# Mutations in a minibinder designed against a bacterial cytochrome c

Target, cytochrome c from a Deltaproteobacteria bacterium: MRRVLPLVLVAACNTSTGAGSSVDGADLYAKFCAPCHGVAGKPDATMIARLGVRDLTSPELRARITPALIDYQIRAGSQNKLMPSFAGAFTDEQIKAIAEYVASPKFLAR

Starting minibinder, 85 residues: MVRFDKKTKTLYVVGTAKDENGKIIKFDVSFPNDQPPPDLKDDDISFKAHALRNSKGEYVVVIFTFFKNPDGSFTSIPKIVKVKQ

Predicted structure:
Amino acid sequence: MRRVLPLVLVAACNTSTGAGSSVDGADLYAKFCAPCHGVAGKPDATMIARLGVRDLTSPELRARITPALIDYQIRAGSQNKLMPSFAGAFTDEQIKAIAEYVASPKFLAR
Amino acid sequence: MVRFDKKTKTLYVVGTAKDENGKIIKFDVSFPNDQPPPDLKDDDISFKAHALRNSKGEYVVVIFTFFKNPDGSFTSIPKIVKVKQ
């Protein structure tokens, strides 16, 4: 993986704007998950109370969270269907990136 | 543009969404929605949308509809639609 391949990225006296174009779990979370789950994983109280949106920071979840658990949830959606299945929307690489981000301690360190 | 028809409980959403490369995808869709407040006003509805190209190469649009509650908070529900472009 050499810097010489990506000509656009070699304009690097700047810095990349972060994620590049393909797979950035934090960016994908911000665009596709945060509107309901909150930027930091804690939904607005009305989203929890009215729609049952899961708090991704809860101690119960964090104690058992793995990338595989989050990956499954993104693919399946919620039982009440208010979180749709993203299996037909995200690629496998995108789901993996979101799952690793959400499961990581970095997600909580905001 | 977003409009809710109270009689049919149907959202109509016309707009554009960008994919991860900045390509603009137009959409004009409708879908049922049972979640809005009963006295919803047109100014209380907004949306955001993002496009994705799935593993089959098809474009889908993820539409977040935002409904303003009387206390000023928002609720949102995502909807994923396929777009034939």

In the starting model, binder strands 4 to 6 covered a largely nonpolar patch formed by target F32, P35, C36, P84, F86, A89 and F90, bordered by helical residues T46, M47, R50 and L51. All structures and binding effects were computed, not measured. Each trial mutated the working design, the best sequence up to that point.

## Trial 1: V to K at position 14, P to I at position 78

Binder V14, on strand 2, made no stable target contact, while P78, on strand 6, touched target C36 and P84. Predicted affinity rose, and both mutations were kept. I78 lay against target P84 and F86, and binder S76 gained contact with target M47 and a hydrogen bond to the P35 backbone. Replacing proline may have improved both strand geometry and nonpolar packing.

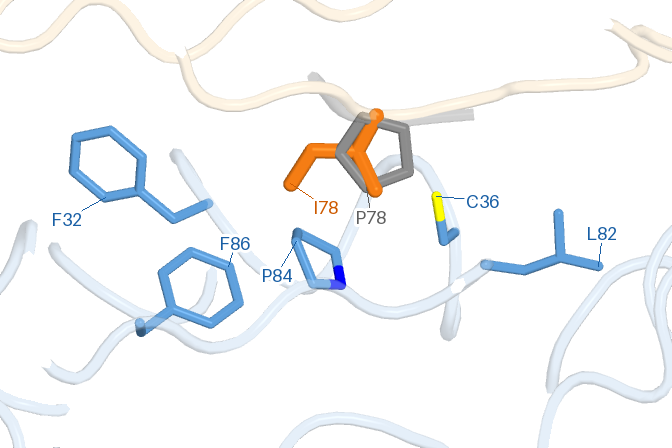
P to I at position 78, with the old side chain gray, the new one orange and target residues, including P84 and F86, blue. Each close-up shows one of several predicted models, with close polar atoms joined by dashes; some don't hold up in repeat predictions, and the text doesn't count them.

## Trial 2: E to R at position 20, L to S at position 52

Binder loop residue E20 grazed target S22, and L52, on strand 4, nestled among target F32, A89 and F90. The variant underperformed badly in silico and was discarded. R20 grazed target Q94, while S52 hydrogen-bonded to the target A89 backbone but lost F32. The polar bond probably could not replace leucine's hydrophobic packing.

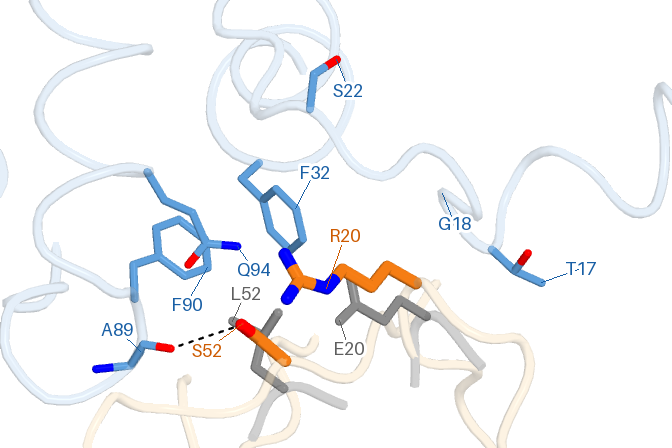
L to S at position 52 and E to R at position 20, with target S22, F32, A89 and Q94.

## Trial 3: S to V at position 76, I to W at position 80

On binder strand 6, S76 engaged target P35 and M47, and I80 covered target P84, F86 and A89. The pair was predicted to be severely damaging and was dropped. No reliable complex emerged, although either larger side chain could plausibly have crowded the interface.

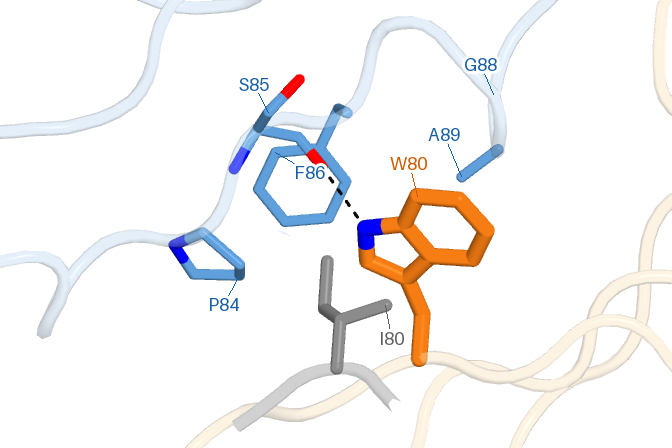
I to W at position 80, with target P84, F86 and A89.

## Trial 4: S to P at position 73, S to A at position 76

Binder S73, on strand 6, brushed target D44 and T46, while S76 hydrogen-bonded to target P35. The mutations were predicted to be tolerated, without clear gain, and were not retained. P73 rested on target D44, and A76 kept target M47 but lost the hydrogen bond, suggesting that this bond was dispensable.

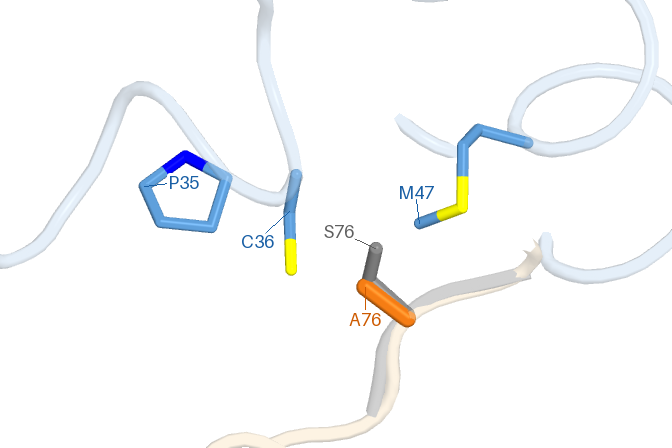
S to A at position 76, with target P35, C36 and M47.

## Trial 5: P to D at position 37, S to L at position 76

Binder loop residue P37 lightly touched target R50, and S76 sat against target P35 and M47. Predicted affinity fell sharply, so the working design stood. The variant could not be placed with confidence; leucine may have been too large for a space that accepted alanine.

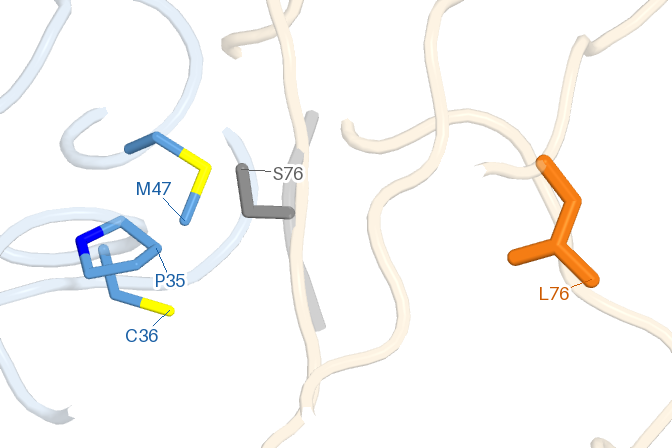
S to L at position 76, overlaid on the earlier pose, with target P35, C36 and M47.

## Trial 6: V to L at position 62, N to I at position 69

On binder strand 5, V62 contacted target F32, and N69 skimmed target T46 and R50. The combination was expected to hurt and was rejected. L62 additionally reached target F86 and F90, and I69 leaned on target R50, but binder F64 lost target C36 and binder P36 lost its backbone hydrogen bond to R50. Added bulk may have displaced neighboring contacts.

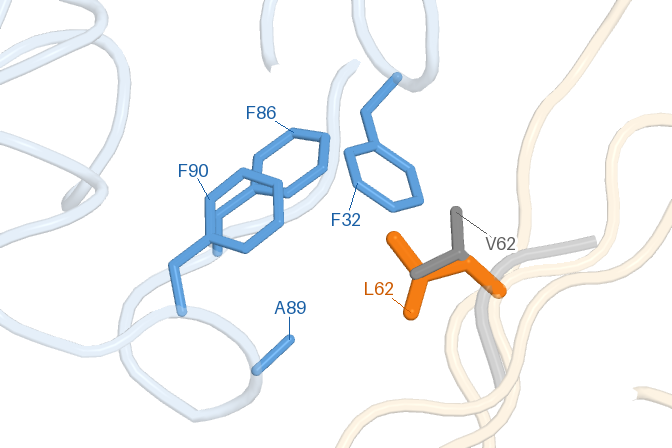
V to L at position 62, with target F32, F86 and F90.

## Trial 7: L to F at position 11, N to S at position 33

Neither binder L11, on strand 2, nor loop residue N33 consistently touched the target. This variant outperformed the working design in silico and replaced it. The new residues also stayed off the interface, while a hydrogen bond to target R50 shifted from binder P36 to N69. The contacts did not explain the gain.

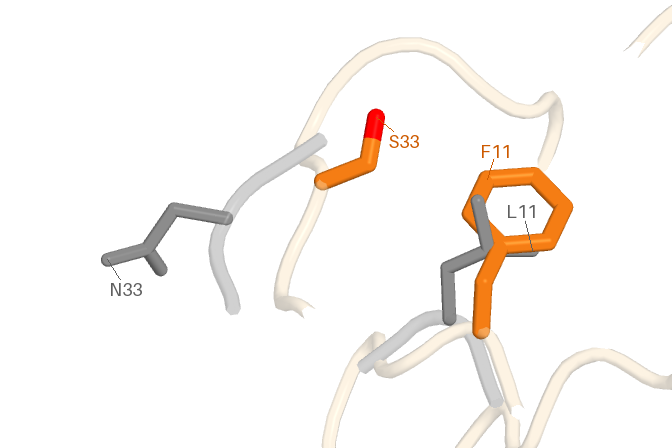
L to F at position 11 and N to S at position 33, with no target residue close enough to draw.

## Trial 8: K to N at position 41, T to I at position 65

Binder K41, in a loop, and T65, on strand 5, lacked persistent target contacts. The pair was predicted to be advantageous and was carried forward. Neither replacement engaged the target, though binder Q35 gained target L82 and binder N69 lost its hydrogen bond to R50. Isoleucine may have steadied the strand, but the contacts left the cause unclear.

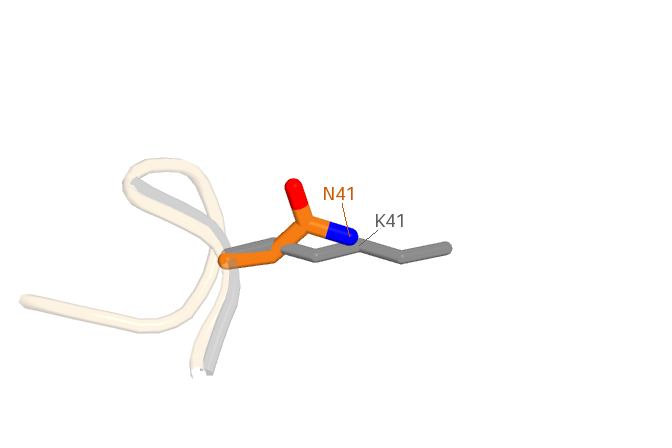
K to N at position 41, with no target residue in range.

## Trial 9: R to G at position 53, N to Y at position 69

Binder R53, on strand 4, grazed target A89 and T91, and N69 lay against target R50. A large fall in predicted affinity ruled the variant out. Y69 retained R50, but G53 made no stable contact, and neighboring N54 lost target G88 and A89. Flexible glycine may have loosened that strand.

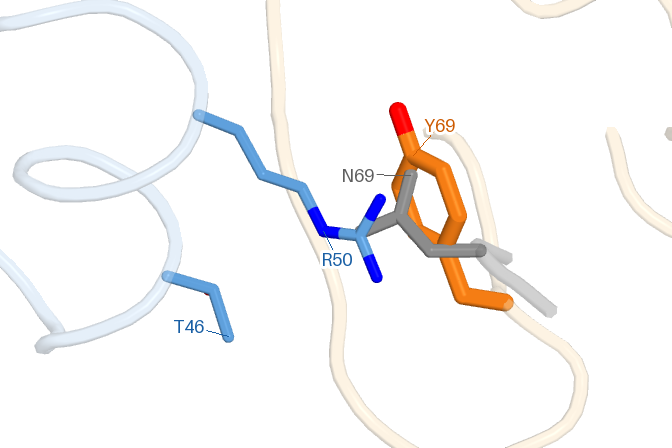
N to Y at position 69, with target T46 and R50.

## Trial 10: N to Q at position 69, I to T at position 78

Binder N69 touched target R50, and I78 bridged target P84 and F86. These mutations were expected to hurt greatly and were set aside. Q69 hydrogen-bonded to R50, but T78 lost F86. Smaller, polar threonine probably suited that aromatic surface poorly.

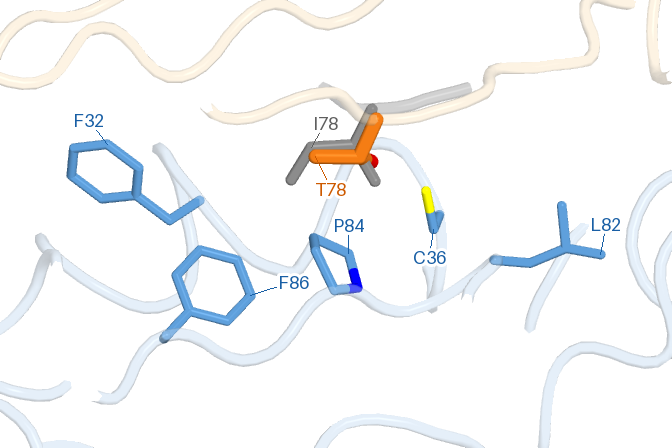
I to T at position 78, with target P84 and F86.

## Trial 11: H to M at position 50, S to V at position 76

Binder H50, on strand 4, rested on target K31 and F32, and S76 on target P35 and M47. In silico, the variant greatly underperformed and was discarded. As before with V76, no dependable pose was found, implicating valine without clearing methionine.

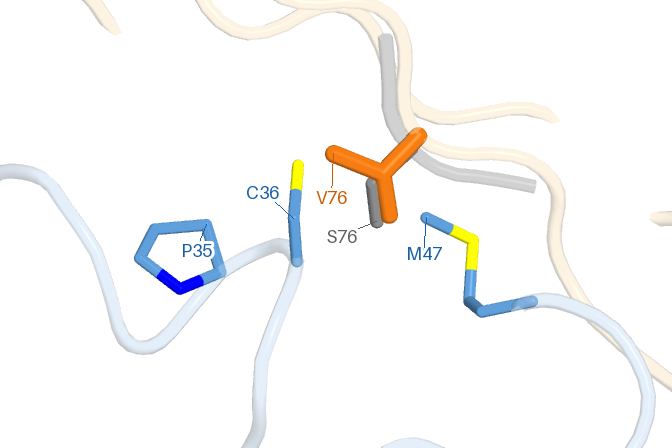
S to V at position 76, overlaid on the earlier pose, with target P35, C36 and M47.

## Trial 12: L to T at position 52, S to I at position 76

Binder L52 contacted target F32, A89 and F90, while S76 hydrogen-bonded to target P35. Predicted affinity fell steeply, and neither mutation was kept. T52 exchanged target A89 for a hydrogen bond to Q94. I76 touched target C36 and M47, but both it and binder F66 lost P35, again suggesting crowding.

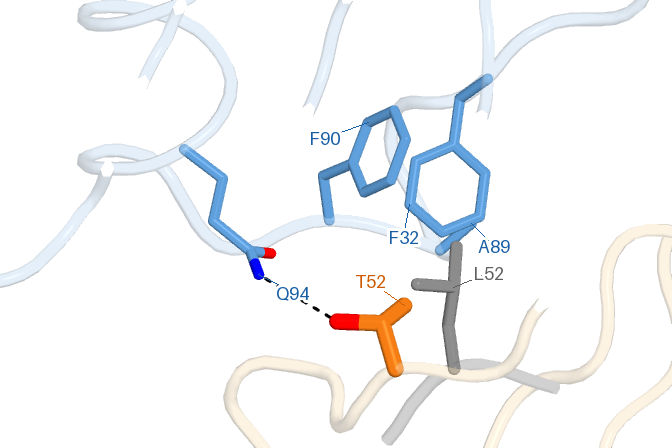
L to T at position 52, with target F32, A89, F90 and Q94.

## Trial 13: R to K at position 53, I to P at position 78

Binder R53 brushed target A89 and T91, and I78 covered target P84 and F86. The variant underperformed in silico and was dropped. K53 behaved like arginine, whereas P78 traded target F86 for C36. This supported, without isolating, a contribution from I78 in trial 1.

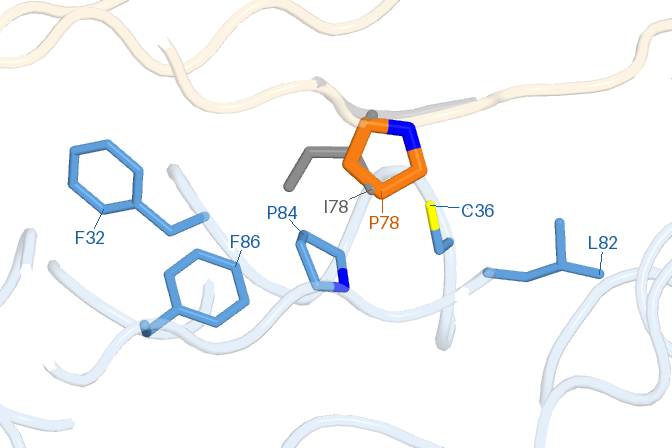
I to P at position 78, with target C36, P84 and F86.

## Trial 14: N to A at position 69, S to M at position 73

Binder N69 contacted target R50, and S73 now hydrogen-bonded to target T46. The pair was predicted to be damaging, leaving the working design unchanged. Both replacements only grazed those partners, which binder D71 and F74 engaged instead, and binder F66 lost target P35. The binder may have settled into a poorer fit.

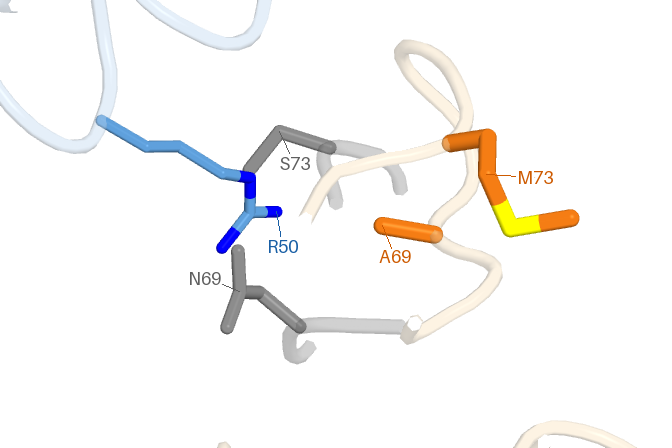
S to M at position 73 and N to A at position 69, with target R50 and the old binder overlaid on the new pose.

## Trial 15: T to P at position 75, I to P at position 78

On binder strand 6, T75 touched target L51, and I78 touched target P84 and F86. The mutations were expected to hurt severely and were rejected. P75 met target M47, P78 lost F86, and binder S76 lost target P35 and M47. Prolines, which lack a backbone amide hydrogen, probably distorted the strand.

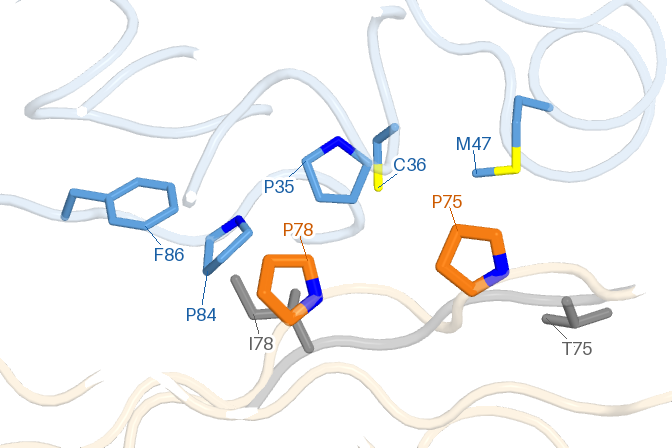
T to P at position 75 and I to P at position 78, with target M47, P84 and F86 and the old binder overlaid on the new pose.

## Trial 16: L to R at position 52, V to I at position 62

Binder L52 sat among target F32, A89 and F90, with V62 also touching F32. Predicted affinity fell, and the variant was not kept. R52 hydrogen-bonded to target Q94 and the A89 backbone but lost F32. I62 added target A89 and F90, while binder N54 lost G88 and A89. Again, polar bonds apparently failed to replace leucine's fit.

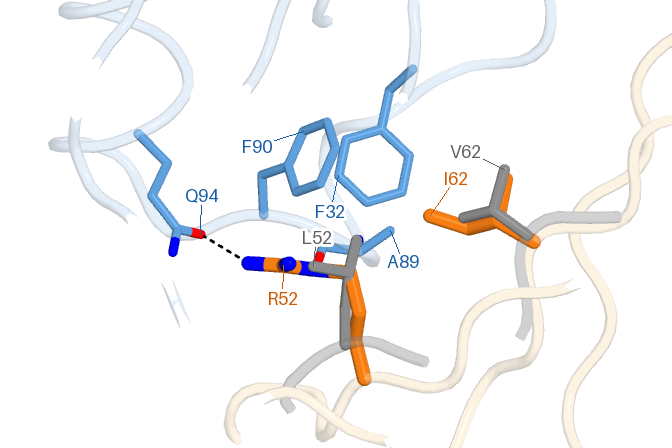
L to R at position 52 and V to I at position 62, with target F32, A89, F90 and Q94.

## Final design and target preferences

The best design combined the mutations of trials 1, 7 and 8: MVRFDKKTKTFYVKGTAKDENGKIIKFDVSFPSDQPPPDLNDDDISFKAHALRNSKGEYVVVIFIFFKNPDGSFTSIIKIVKVKQ

It far outperformed the starting design in silico, with a confidently modelled interface. Among its new residues, only I78 consistently touched the target.

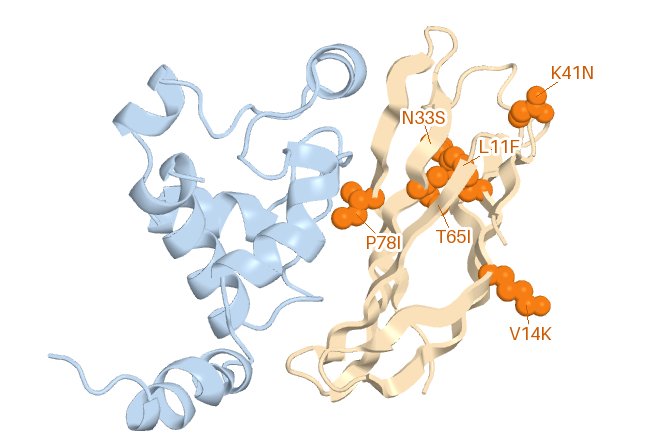
The final complex, with the target pale blue, the binder pale orange and mutated side chains as orange spheres.

The predictions favored a largely hydrophobic sheet face: binder H50, L52, V62 and F64 around target F32, binder F66 on target P35, and binder I78 and I80 over target P84 and F86. At the rim, they favored keeping polar binder residues N54, N69 and S73 beside target G88, R50 and T46, respectively. Binder position 76 appeared to need a small side chain, serine or alanine.

Disfavored variants carried larger aliphatic residues at binder positions 62 or 76, polar residues at 52 or 78, tryptophan at 80, glycine at 53, or proline at 75 or 78. Because mutations came in pairs, these assignments remained inferences, best supported at positions 52, 76 and 78. Overall, the predictions favored snug nonpolar packing on undistorted strands over added hydrogen bonds or bulk.